# Fitting a nanobody to a helical patch on a nucleic acid-binding protein

How does a binder grip a surface where greasy side chains lie among charges and amides? Covering the hydrocarbon is favorable, but each polar group stripped of water needs a new partner. That is the problem posed by a largely helical site on our target, a nucleic acid-binding protein from Chloroflexota.

Target sequence: MNLRYGSLRSCISCGLKVHKDQLLRLVSNAPGEVKLDRTGKHPGRGAYLCNKGECWESGLKKNRLERTLRVNISTVNKNMILQEIAASV

Starting nanobody: EVQLVESGGGLVQAGGSLRLSCAASGSIYRLQYTRWYRQAPGKQRELVASITNDDITKYVDSVKGRFTISRDNAENTLYLQMNSLKPEDTAVYYCWDLNPDLDYKSYWGQGTQVTVSS

Predicted starting complex, target first:
């Protein structure tokens, strides 16, 4: 049985609700360190983001990622996230 | 305001080649995380190729091996070399850039038409 309907997630930027495998997952790995979760297995709260440039702009520019993950995210960390997500496609 | 300007589109026979260029209108604007998109009539705009500021490139499967994205940092110009063109490549091609130095603001070009005749 396919579990896709129980595995839907929403993009924090545009609200698109699709299977989590179709979204980029960002997690807080340690204090001050938010990163791309390539396996989907990292424990804890995730933030999900489309692989669309408009969604990256909105997600990184606004505090949506910080609110979803309940952490502060430095500019250095945001740039590392951008590097990771841009390289992953 | 910054504008991205595409050029190099046109009409070409199937099997032919075109090279698209994209440059920013402002002299101090530096392309960072750039992509080519395309939109065929009646279809959604779709990603074609991307290049990071660290020169990591990615392509959608339908163009892999035929299209090459590149950036000339000295000229601050993004290119898309399109070889072995097919009628299904017919679309308006758009340049897009996201600039983390400008608070992650992104910019679209106005588009350039590519028409591939059979």
């Amino acid at each position: 049985m396919n579990l896709r309907y129980g595995s839907l997630r929403s993009c924090i930027s545009c609200g698109l609700k699709v299977h989590k495998d179709q979204l980029l997952r960002l997690v807080s790995n340690a204090p001050g360190e938010v990163k791309l979760d390539r396996t989907g297995k990292h424990p804890g709260r995730g933030a999900y983001l489309c692989n669309k440039g408009e969604c990256w702009e909105s997600g990184l520019k606004k505090n949506r990622l910080e609110r979803t993950l309940r952490v502060n995210i430095s500019t250095v960390n945001k740039n590392m996230i951008l590097q990771e997500i841009a390289a992953s496609v | 305001e910054v504008q991205l300007v595409e050029s190099g589109g046109g009409l070409v026979q199937a099997g032919g080649s075109l090279r698209l260029s994209c440059a920013a209108s402002g002299s101090i604007y530096r392309l960072q995380y750039t992509r080519w998109y395309r939109q065929a009539p009646g279809k959604q705009r779709e990603l074609v190729a991307s290049i990071t500021n660290d020169d990591i490139t990615k392509y959608v499967d339908s163009v892999k091996g035929r299209f090459t994205i590149s950036r000339d940092n000295a000229e601050n110009t993004l290119y898309l070399q399109m070889n072995s063109l097919k009628p299904e490549d017919t679309a308006v091609y758009y340049c897009w850039d996201l600039n983390p130095d400008l608070d992650y603001k992104s910019y679209w070009g106005q588009g350039t038409q590519v028409t591939v005749s059979s």

Numbering runs sequentially along each chain, without an antibody numbering scheme. Every structure and effect here comes from a computational prediction, not a measurement. Mutations are always in the binder, and each candidate is built from, and compared with, the best so far: the working design.

## Candidate 1

Does predicted binding survive L98→Y and S106→K intact? No, it weakens sharply. In CDR3, L98 rests against target W56, E57 and L82, while S106 hydrogen-bonds to that same E57. The candidate cannot be placed reliably, so its contacts are unknown. Tyrosine may be too bulky for leucine's niche, though either mutation could be responsible.

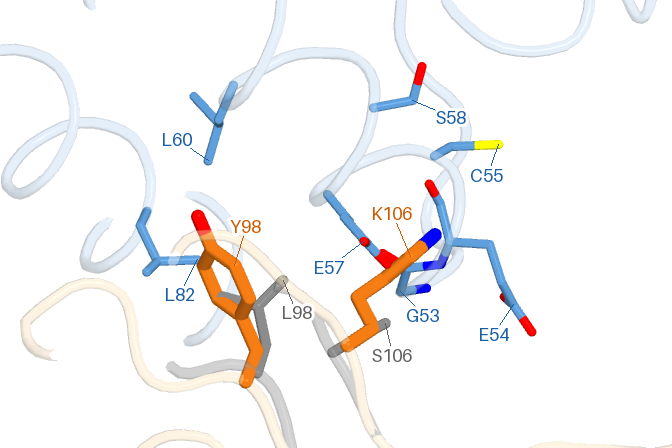
L98→Y and S106→K overlaid on the earlier pose near target E57 and L82, with old side chains gray, new ones orange and target residues blue. Here and below, any dashes link polar atoms that lie close in one sampled model; only those that persist from model to model count as bonds in the text.

## Candidate 2

Do Y33→R, S50→G, D54→G and I56→F make a better binder? No, a far poorer one is predicted, with no dependable pose. Y33 in CDR1 covers target L82, Q83 and A86. In CDR2, S50 grazes target V89, D54 hydrogen-bonds to target Q83, and I56 meets target A87. Arginine may suit this largely nonpolar stretch badly, and the glycines may loosen CDR2.

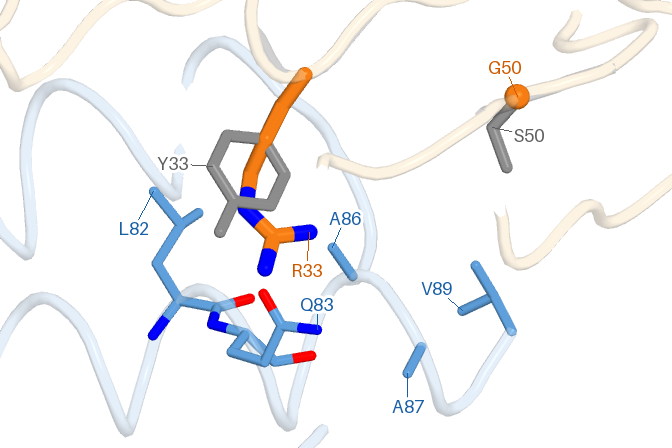
Y33→R and S50→G overlaid on the earlier pose near target L82, A86 and V89.

## Candidate 3

Is the computed effect of D54→L and L98→Y on affinity positive, negative or null? Strongly negative, and the binding geometry becomes uncertain. Leucine cannot reproduce the hydrogen bond from D54 to target Q83, and tyrosine may again crowd the space beside target W56 and L82.

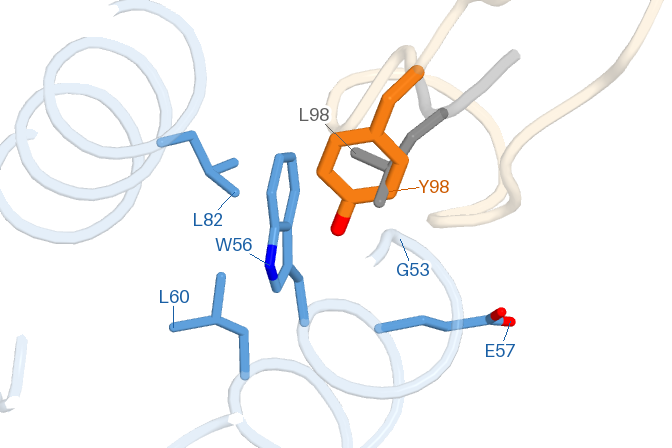
L98→Y beside target W56, E57 and L82.

## Candidate 4

Are R35→F, D54→Q, K58→V and W96→D expected to increase affinity? No, a large decrease is expected. R35 in CDR1 hydrogen-bonds to target N51 and leans on target W56, K58 lies along target A87 and V89, and W96 covers target G53. No trustworthy pose emerges, but phenylalanine cannot keep arginine's bond, and aspartate may be repelled by target E54.

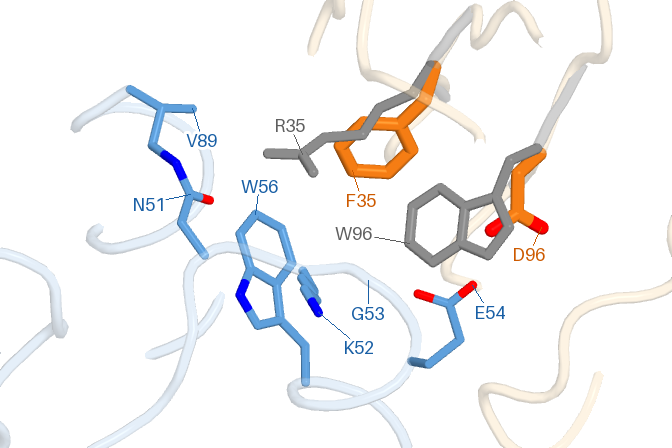
R35→F and W96→D overlaid on the earlier pose near target N51, G53, E54 and W56.

## Candidate 5

Does binding withstand Y33→F, S50→T, P100→T and Y104→H? No, it is predicted to weaken greatly, leaving the pose unresolved. In CDR3, P100 touches target L82, while Y104 spans target L60, K78 and L82 and hydrogen-bonds to target N79. The smaller histidine may be unable to do both jobs, although its effect is not isolated.

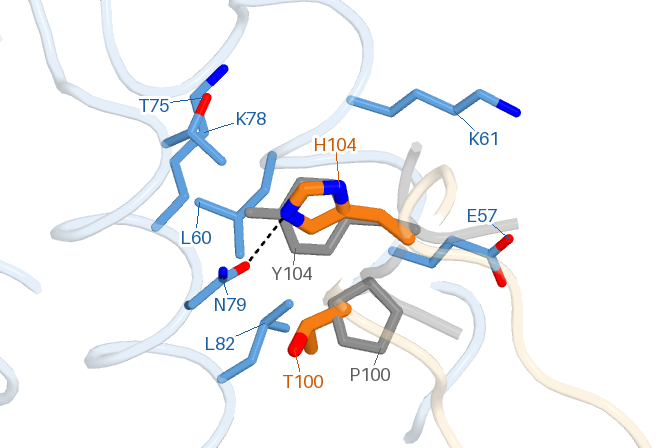
Y104→H and P100→T near target L60, N79 and L82.

## Candidate 6

Is the version with R35→G and T52→K a better binder? No, it is modelled as much poorer and has no clear placement. Glycine removes the side chain that reaches target N51 and W56. Lysine puts a long, charged group where the compact T52 of CDR2 meets target A86, plausibly adding to the cost.

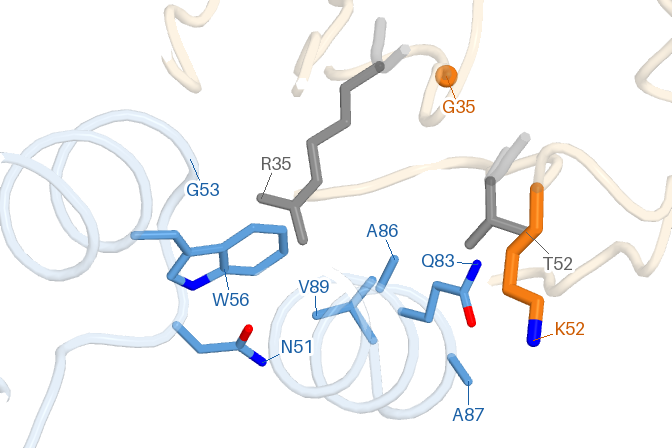
R35→G and T52→K near target N51, W56 and A86.

## Candidate 7

Which way do D54→N and Y104→I move predicted affinity? Down, and the new contacts cannot be read with confidence. Asparagine could in principle still bond to target Q83. Isoleucine, however, lacks both the ring that covers target L60 and L82 and a hydroxyl for target N79, making it the likelier cause.

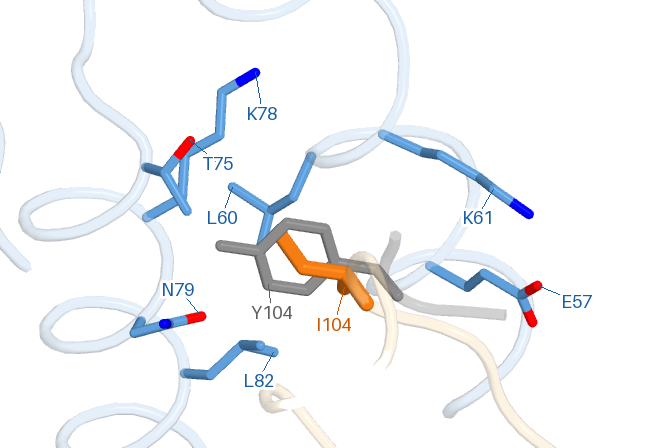
Y104→I among target L60, K78, N79 and L82.

## Candidate 8

Should we expect tighter binding from Y33→W, I56→N, D103→S and S106→M? No, a decrease is expected. D103 only brushes target K61, so it has little contact to lose. Tryptophan may crowd target L82 and A86, asparagine offers target A87 less hydrocarbon, and methionine has no hydroxyl for target E57. Without a reliable pose, these remain guesses.

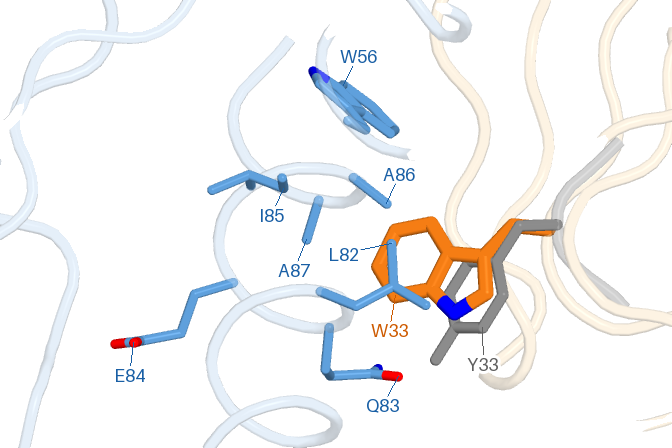
Y33→W overlaid on the earlier pose near target L82, Q83 and A86.

## Candidate 9

Does modelled binding hold up under Y33→R, S50→R, P100→T and S106→D? No, it falls steeply, and no convincing arrangement appears. In the old pose, the arginines would face the uncharged stretch from target L82 to V89, while aspartate would confront target E57. Poorly placed charge is a reasonable inference.

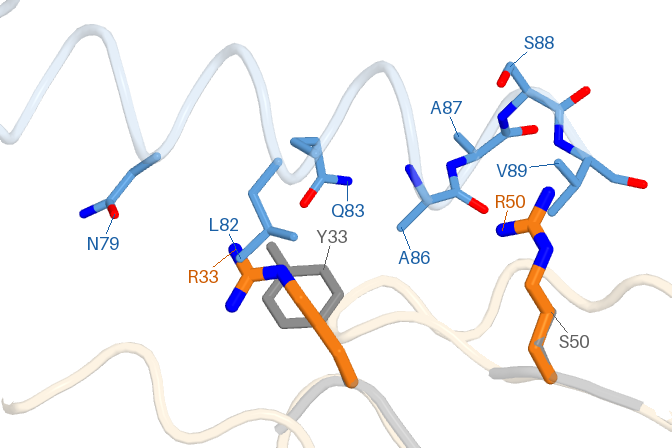
Y33→R and S50→R overlaid on the earlier pose near target L82, A86 and V89.

## Candidate 10

Do K58→N and K105→R give a better binder than the working design? No, the two are predicted to be on par. N58 trades packing against target A87 for a hydrogen bond to its backbone and still contacts target V89. R105, like the lysine, only skims target E57. The trade may be roughly even, and neither mutation is carried forward.

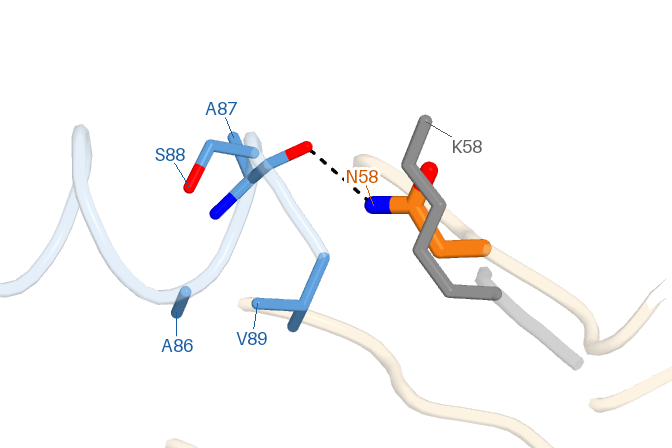
K58→N beside target A87 and V89.

## Candidate 11

Is the predicted effect of I56→L, L98→Y, Y104→H and S106→K positive, negative or null? Markedly negative, with no settled pose. The change beside target A87 is conservative, but the others disturb CDR3 where it meets target W56, E57, N79 and L82. All three have appeared in weaker candidates, which suggests this loop is the problem.

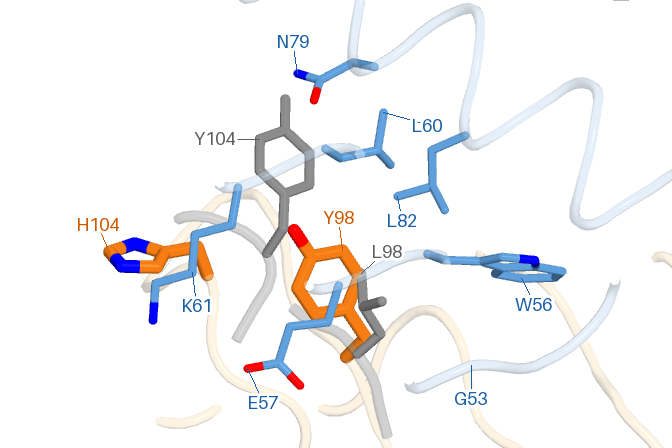
L98→Y and Y104→H overlaid on the earlier pose near target W56, N79 and L82.

## Candidate 12

Are Y33→F, D54→N, K58→N and D103→Q expected to raise affinity? Yes, an increase is expected. F33 keeps the packing against target L82, Q83 and A86, so the hydroxyl appears dispensable. N54 loses the hydrogen bond to target Q83, but binder N53 picks one up. N58 again bonds to the backbone of target A87, and Q103 settles against target K61, which aspartate hardly reached.

No single mutation can claim the gain. All four enter the working design.

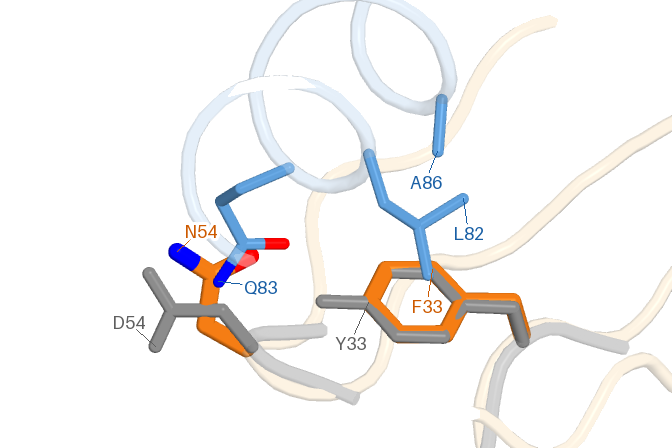
Y33→F and D54→N beside target L82, Q83 and A86.

## Candidate 13

Does predicted binding survive T34→S and I56→T? Yes, and it improves. Position 34 makes no lasting target contact before or after, and position 56 now only grazes target A87 with either side chain, so their own contacts do not explain the gain.

Elsewhere, R35 gains a hydrogen bond to the backbone of target A86, framework L47 meets target V89, and N54 closes against target Q83, while S106 loses its bonds to target E57. The binder may be seating itself a little differently. Both mutations are kept.

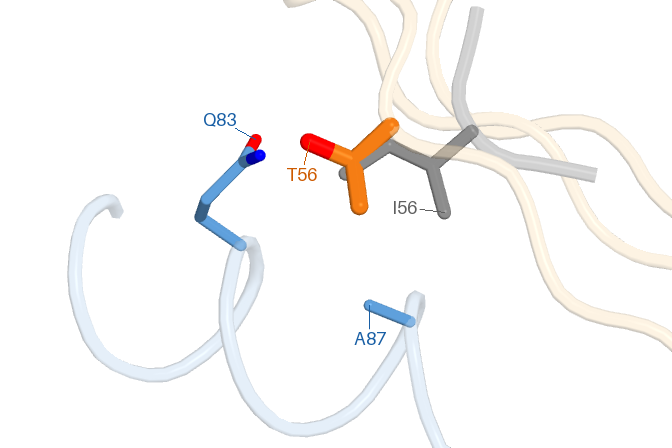
I56→T near target Q83 and A87.

## Candidate 14

Does a candidate with R35→S, N53→W, Y59→W and L98→I outdo this working design? No, it is predicted to bind far more poorly, in no definite orientation. Serine is probably too short to replace the bonds from R35 to target N51 and the backbone of target A86 and S88. Isoleucine reshapes the contact with target W56 and L82, and the tryptophans add bulk where contact was marginal.

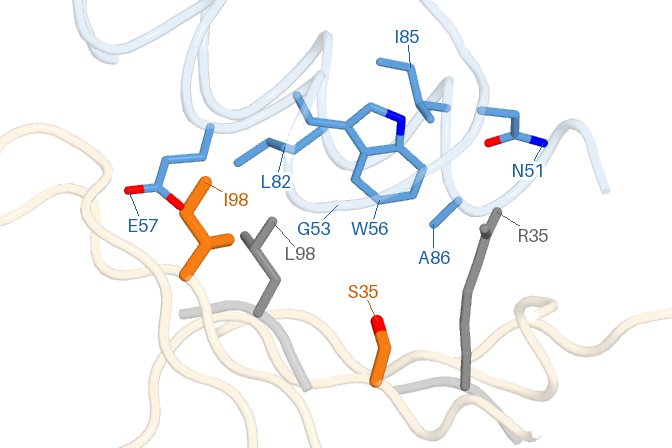
R35→S and L98→I near target N51, W56, L82 and A86.

## Candidate 15

Do Y59→K, P100→S, Y104→R and K105→R raise computed affinity, lower it or leave it alone? They lower it greatly, and the pose is uncertain. P100 and Y104 share target L82, and Y104 also lies against target L60 and K61. Serine offers less nonpolar surface, and arginine at 104 may be repelled by that lysine.

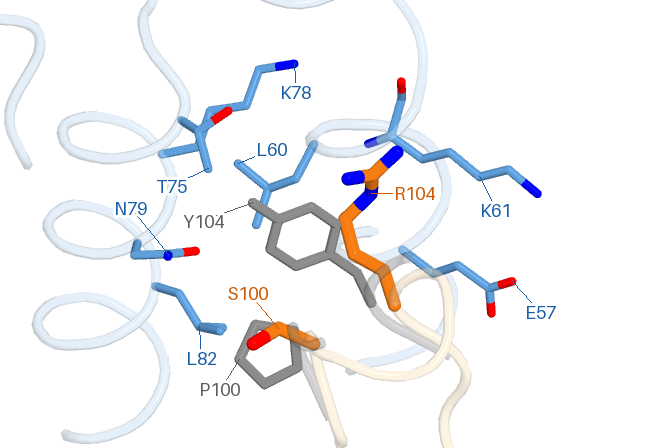
Y104→R and P100→S overlaid on the earlier pose near target L60, K61 and L82.

## Candidate 16

Can we expect a gain from N58→L, W96→Y, Q103→M and Y104→R? No, a large loss is expected. Leucine and methionine cannot keep the amides' hydrogen bonds to target A87 and K61, tyrosine offers target G53 and W56 a smaller ring, and position 104 loses its ring again. With no credible pose and so many changes, the causes stay entangled.

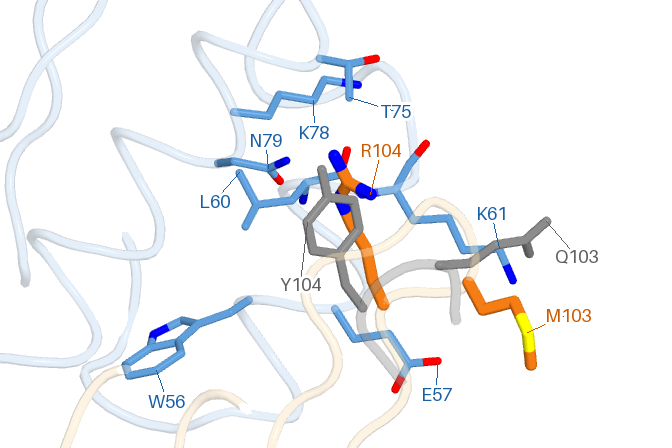
Y104→R and Q103→M overlaid on the earlier pose near target L60, K61 and N79.

## What does this target want?

The best design is candidate 13, carrying Y33→F, T34→S, D54→N, I56→T, K58→N and D103→Q. Its predicted binding is far better than that of the starting nanobody, though confidence in its interface is moderate.

Final sequence: EVQLVESGGGLVQAGGSLRLSCAASGSIYRLQFSRWYRQAPGKQRELVASITNNDTTNYVDSVKGRFTISRDNAENTLYLQMNSLKPEDTAVYYCWDLNPDLQYKSYWGQGTQVTVSS

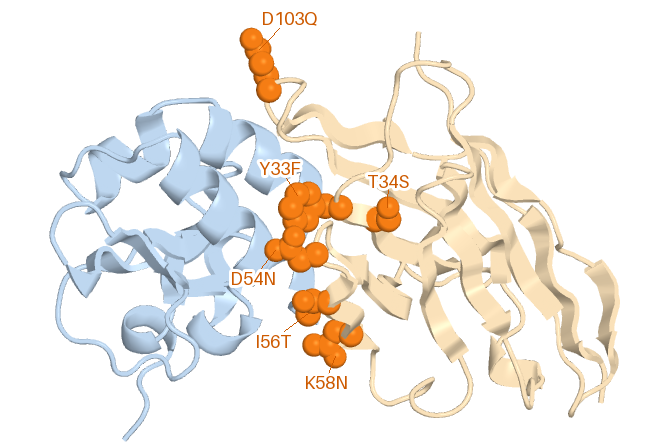
The final complex, with the target pale blue, the binder pale orange and the mutated side chains as orange spheres.

The predictions favor a nonpolar center over target W56, L60, L82 and A86. The binder supplies it with a phenyl ring at 33, tryptophan at 96, leucine at 98, proline at 100 and tyrosine at 104, which also bonds to target N79.

Around that center, they favor hydrogen-bonding side chains. A long arginine at 35 links target N51 to the backbone of target A86 and S88. Small hydroxyl residues at 50 and 52 reach target A86 and Q83, and neutral amides at 54, 58 and 103 meet target Q83, A87 and K61. Framework L47 and W108 extend the contact to target V89 and E54.

They disfavor replacing binder R35 or Y104, enlarging L98 to tyrosine, and putting charge at 33 or 96. Because every candidate changes several residues, these preferences are inferred from combinations, and a mutation seen in a weaker candidate, such as Y33→F, can still belong in a better one.